# Mutating a minibinder against a nucleotidyl transferase domain

The surface this binder covers is a patch of beta strands bordered by helices and loops, with exposed hydrophobic side chains alongside aspartates and arginines. It belongs to a bacterial polymerase nucleotidyl transferase domain-containing protein.

Target sequence: MGIDEKLREEIIQRVTSVSRPDRIILFGSAATGGMTRDSDIDLLIIKTKLANPREERRQIRESLRSLGYPFDILLMTMEHFEESKNVIGGIAYPASKYGRVIYEAA

The 79-residue minibinder meets it with its second and third helices.

Starting design: HQQRQILQQAAAALKAAAALMPDEIDLQDEVELYLRKLKKYIKKKNYKKAKKRLKKAMPIMAKSKNPKVKKILKKLKKL

Computed backbone of the complex, before any changes:
């Protein structure tokens, strides 16, 4: 099991408090159940537009900091995700095929 | 030692490639993700996981339209 329900809800609350994502996808070992104590929690944050992704990544990482896990945050536009999700290579393909969508905006 | 030095050269190559992709922001971010993971596993002396992350970065670099990135990729494949 990758992450429990309480941690998942905390991630969603904190990320959405500083960002307005269209979708949050958990990928990597946290999504597939292969987590160890040294594993990062890999989050793909999908948005319609990205104005300042480096600052937004910093704010998201800071919002998650007290949870006690190392997070890797990747920001991606919905357009790039949709164009890439079926193309082998890159992050969008494994996130689409093996990731766990933990949040989706209405 | 020899595996560490080769992987450190690969990390420098990924860093150089990402710097050449400022107009390819999504590809740049993906390469930088694998660069961070590569550096992490080199520091932990987990060279098996380090090599895995390097291999995952290569197809991302191949998507770049910048011929200088493709030149770095060719050098990286020789390591």
């Amino acid at each position: 099991m990758g992450i429990d329900e309480k941690l998942r809800e905390e991630i969603i609350q904190r990320v959405t408090s500083v960002s307005r994502p269209d979708r949050i996808i958990l990928f990597g070992s946290a999504a597939t159940g292969g987590m160890t104590r040294d594993s990062d929690i890999d989050l793909l944050i999908i948005k319609t537009k990205l104005a300042n992704p480096r600052e937004e990544r910093r704010q998201i990482r800071e919002s998650l900091r007290s949870l006690g896990y190392p997070f890797d945050i990747l920001l991606m536009t919905m357009e790039h995700f949709e164009e890439s999700k079926n193309v082998i290579g890159g992050i969008a393909y494994p996130a689409s095929k093996y990731g766990r969508v933990i949040y989706e905006a209405a | 030692h020899q595996q560490r030095q080769i992987l450190q050269q690969a990390a420098a190559a990924l860093k150089a490639a990402a710097a050449l992709m400022p107009d390819e922001i999504d590809l740049q971010d993906e390469v930088e993700l694998y660069l961070r993971k590569l550096k992490k596993y080199i520091k932990k002396k987990n060279y098996k996981k380090a090599k895995k992350r390097l291999k995952k970065a290569m197809p991302i670099m191949a998507k770049s339209k910048n011929p200088k990135v493709k030149k770095i990729l060719k050098k990286l494949k020789k390591l």

All structures and binding changes here are computed predictions, not measurements. Each trial makes one mutation in the parent, the best design so far.

## Trial 1: E30D

Q: How does E30D affect the favourability of binding?

A: It is predicted to go down. On helix 2, binder E30 rests against target L74, M76 and I91 and hydrogen-bonds to H80 and the I91 backbone. Aspartate is one carbon shorter and may not reach, though the variant cannot be placed reliably.

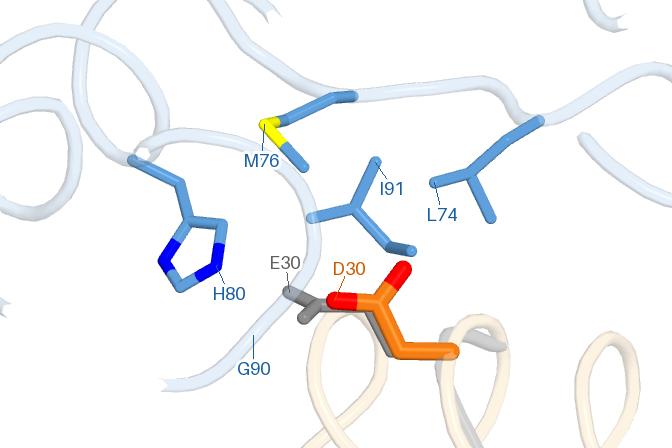
E30D overlaid on the parent's pose, with the old side chain gray, the new one orange, and target residues including M76, H80 and I91 blue. Only one of the repeated predictions is pictured each time, with dashes for its possible hydrogen bonds; some don't hold up in repeat predictions, and the text doesn't count them.

## Trial 2: R36H

Q: Is R36H an improvement over the parent?

A: No, it is a predicted step backward. Binder R36 forms a salt bridge with target D72, despite lying near the like-charged R61. A shorter, mostly neutral histidine probably forfeits that bridge, but its position is uncertain.

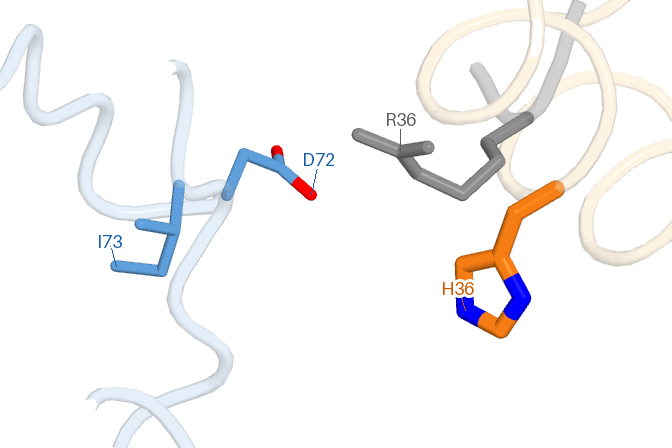
R36H beside target D72 and I73.

## Trial 3: K40L

Q: What happens to binding with K40L?

A: Predicted binding decreases. Binder K40 pairs with target D40 and hydrogen-bonds to the D38 backbone. No dependable pose emerges, but leucine has neither the charge nor the donor to engage this acidic loop.

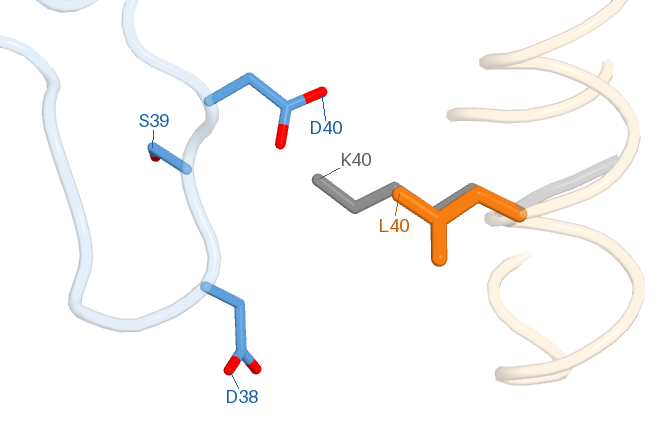
K40L overlaid on the parent's pose, near target D38, S39 and D40.

## Trial 4: D29L

Q: How does D29L alter the interaction?

A: The modelled interaction is diminished. Binder D29 touches target L74 and forms a salt bridge with R57. Losing the negative charge is a plausible cause, although the variant's own contacts are unresolved.

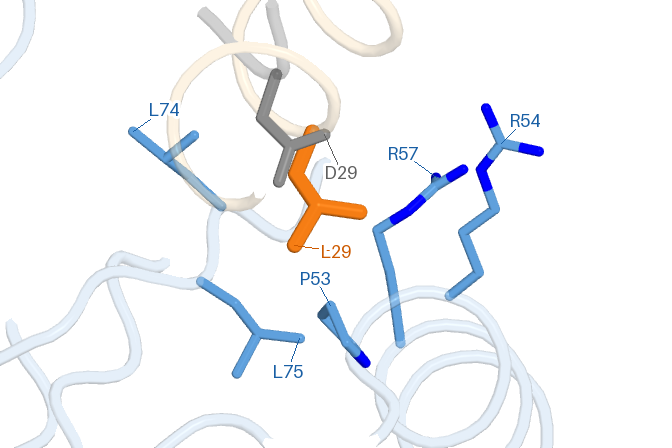
D29L among target P53, R57 and L74.

## Trial 5: Q28W

Q: Does Q28W make binding more or less favourable?

A: Predicted binding is essentially unaffected, so the parent stays. Binder Q28 only grazes target R54, whereas tryptophan lies against it, and binder K37 settles onto target D72. Binder E32, however, loses its salt bridge to R54, so the changes may cancel.

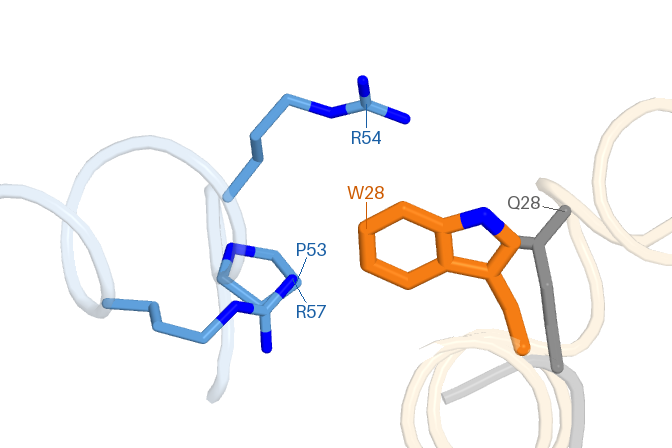
Q28W near target P53, R54 and R57.

## Trial 6: D26M

Q: Does D26M improve on the parent?

A: No, it is computed to bind less well. Binder D26 sits against target H80. A long, nonpolar methionine may suit that spot poorly, but the modelled complex is too uncertain to show why.

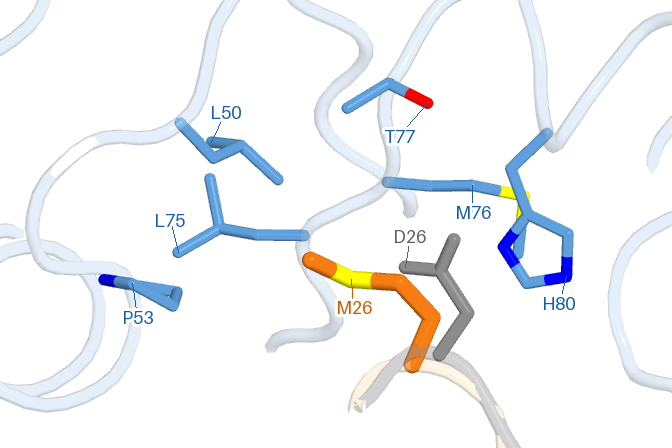
D26M near target M76, T77 and H80.

## Trial 7: I60V

Q: If I60V is introduced, what happens to binding?

A: Predicted binding stays put, and so does the parent. On helix 3, binder I60 leans on target G90, which the smaller valine only brushes. A snug fit here seems to matter little.

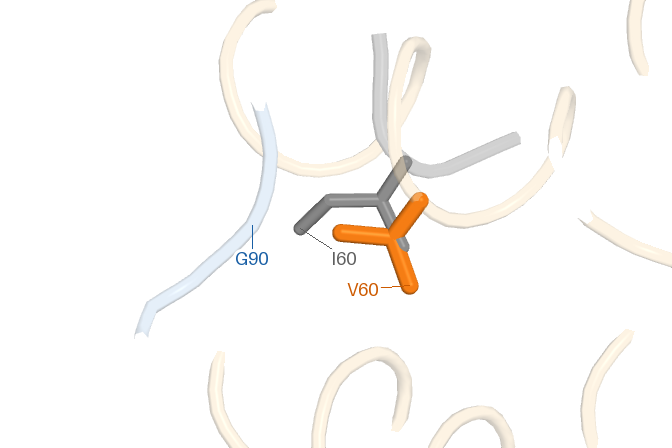
I60V opposite target G90.

## Trial 8: D26N

Q: What does D26N do to the interaction?

A: The predicted interaction is enhanced, and D26N is carried forward. The neutral amide keeps the contact with target H80 and adds hydrogen bonds to the side chain and backbone of T77. Binder R36 also comes to rest on target R57. These additions may explain the gain.

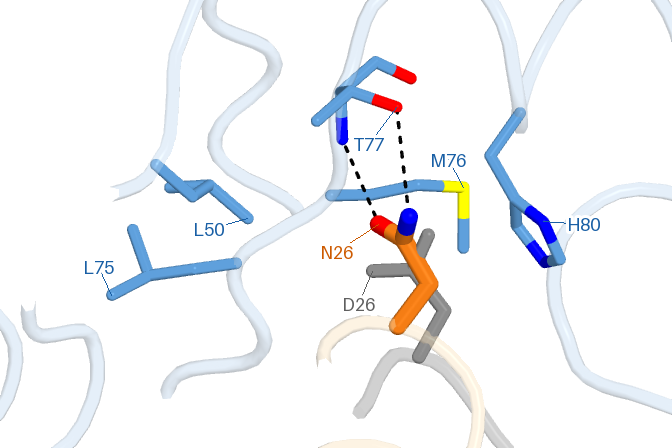
D26N beside target M76, T77 and H80.

## Trial 9: D29E

Q: How does the favourability of binding respond to D29E?

A: It goes up sharply in the prediction, making this the new parent. Binder D29 pairs with target R57, touches L74 and hydrogen-bonds to the L75 backbone. Glutamate keeps the salt bridge and lies against P53 instead of L74. Its extra length may let the charges meet in a more comfortable geometry.

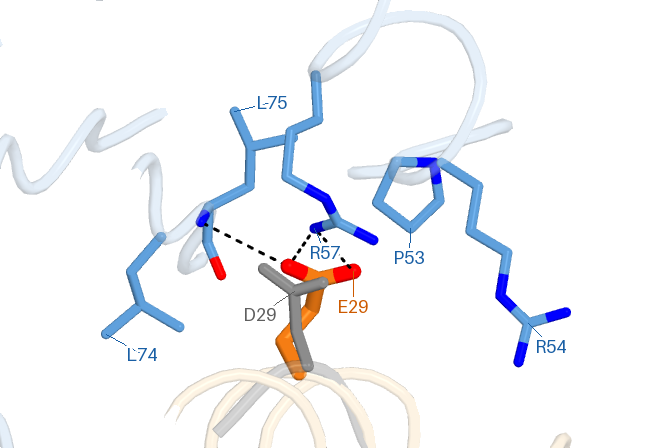
D29E among target P53, R57, L74 and L75.

## Trial 10: L33F

Q: Is L33F an improvement for binding the target?

A: Yes, a predicted improvement, and it joins the parent. Binder L33 covers target F27, D72, L74 and I91. Phenylalanine keeps these and reaches D42, although binder E30 loses touch with target L74. The broad ring probably covers this largely hydrophobic patch more fully.

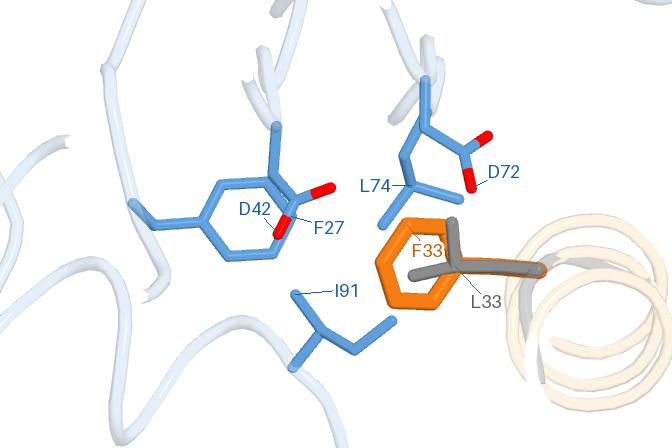
L33F with target F27, D42, D72, L74 and I91.

## Trial 11: I25Y

Q: What happens to binding after I25Y?

A: Predicted binding decreases steeply. Tyrosine touches target L50 and P53, just as binder I25 does. However, binder E29 loses contact with P53, and binder E32 loses a salt bridge to target R57. The bulkier ring may nudge the helix out of position.

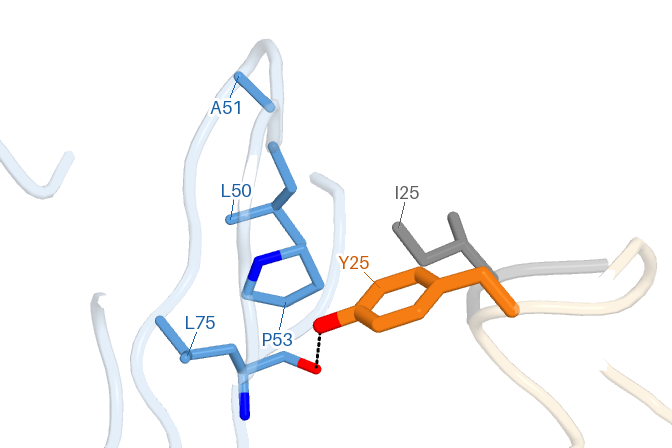
I25Y beside target L50, A51 and P53.

## Trial 12: N26D

Q: How does N26D change the interaction?

A: The modelled interaction is about the same, so the parent keeps N26. Aspartate now makes the same contacts with target T77 and H80 as asparagine, while binder F33 slips off target D42. The amide's earlier advantage apparently depends on context, since positions 29 and 33 have changed in between.

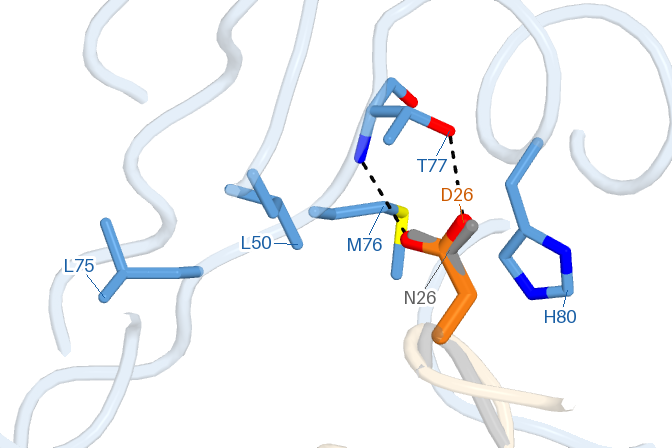
N26D near target M76, T77 and H80.

## Trial 13: I25W

Q: How is the favourability of binding affected by I25W?

A: It is predicted to fall a long way. Tryptophan keeps isoleucine's contacts with target L50 and P53 and adds M76 and T77. Yet binder E29 loses its contact with P53, as it does with tyrosine, suggesting that a large ring here disturbs its neighbour.

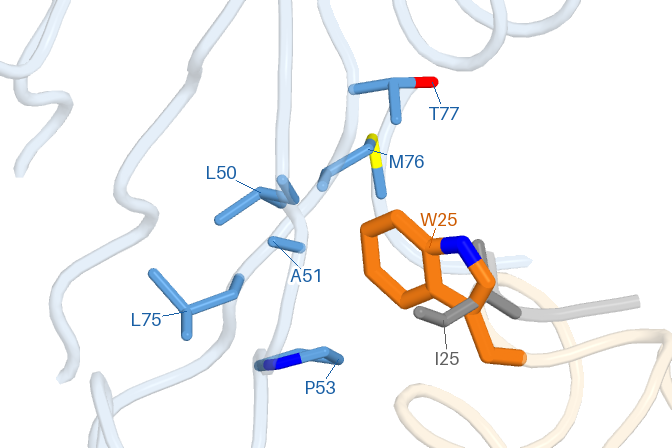
I25W among target L50, P53, M76 and T77.

## Trial 14: E30D

Q: Is E30D an improvement on the current parent?

A: No, it is a large predicted step backward. Binder E30 touches target M76 and I91 and hydrogen-bonds to the I91 backbone, whereas aspartate merely touches I91. Binder F33 also loses target D42, and binder K63 its hydrogen bond to the target G89 backbone. With charge unchanged, reach is the likely issue.

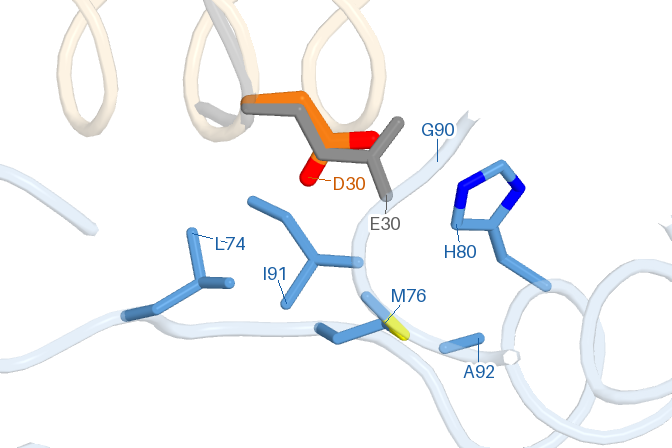
E30D beside target M76, G90 and I91.

## Trial 15: E32A

Q: What does introducing E32A do to binding?

A: Computed binding holds roughly steady, and the parent is retained. Binder E32 forms salt bridges with target R54 and R57, while alanine makes no lasting contact. Such bridges may barely repay the cost of taking charges away from water.

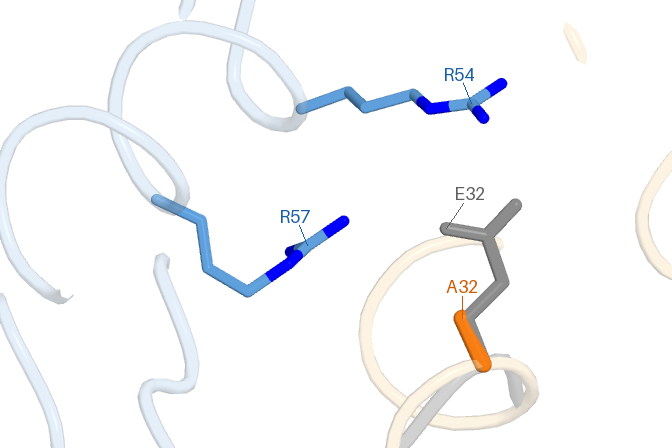
E32A opposite target R54 and R57.

## Trial 16: N26E

Q: How does N26E alter the interaction?

A: The predicted interaction is greatly diminished. Glutamate preserves asparagine's contacts with target T77 and H80, but binder I25 leaves target L50, and binder E30 loses its hydrogen bond to the target I91 backbone. Since aspartate is tolerated in this parent, length is a likelier culprit than charge.

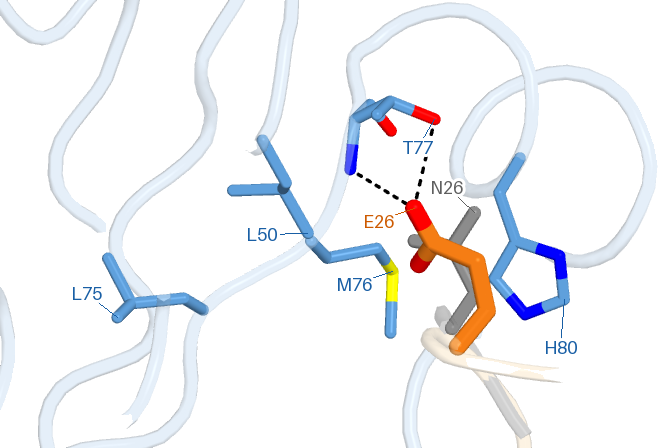
N26E near target L50, T77 and H80.

## The final design: D26N/D29E/L33F

The best design carries D26N/D29E/L33F and is predicted to bind far better than the start, with a confidently modelled interface.

Final sequence: HQQRQILQQAAAALKAAAALMPDEINLQEEVEFYLRKLKKYIKKKNYKKAKKRLKKAMPIMAKSKNPKVKKILKKLKKL

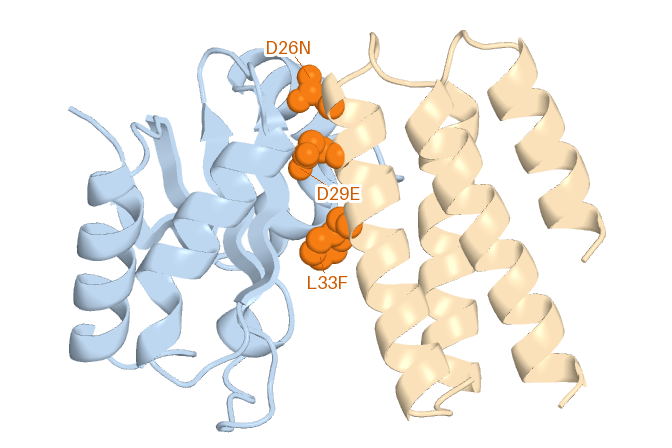
The whole final complex, with the target pale blue, the binder pale orange and the D26N/D29E/L33F side chains as orange spheres.

## What this target wants

The predictions favour an interface carried by binder helix 2. At its centre, aromatic F33 covers target F27, L74 and I91. Glutamate does better than aspartate at binder positions 29 and 30, reaching target R57 and P53 from the first and the I91 backbone from the second. Binder position 26 suits a short polar side chain facing target T77, either asparagine or, in the final context, aspartate.

Further along, the predictions favour keeping binder R36 and K40 positive, opposite target D72 and D40. Binder K37 pairs with the same acidic cluster but is untested. Binder positions 28, 32 and 60 tolerate the mutations tried.

The changes to avoid are large aromatics at binder position 25, long side chains at 26, a shorter acid at 30, and loss of charge at 29, 36 or 40. Extra contacts alone do not ensure better predicted binding, particularly when neighbouring residues lose theirs.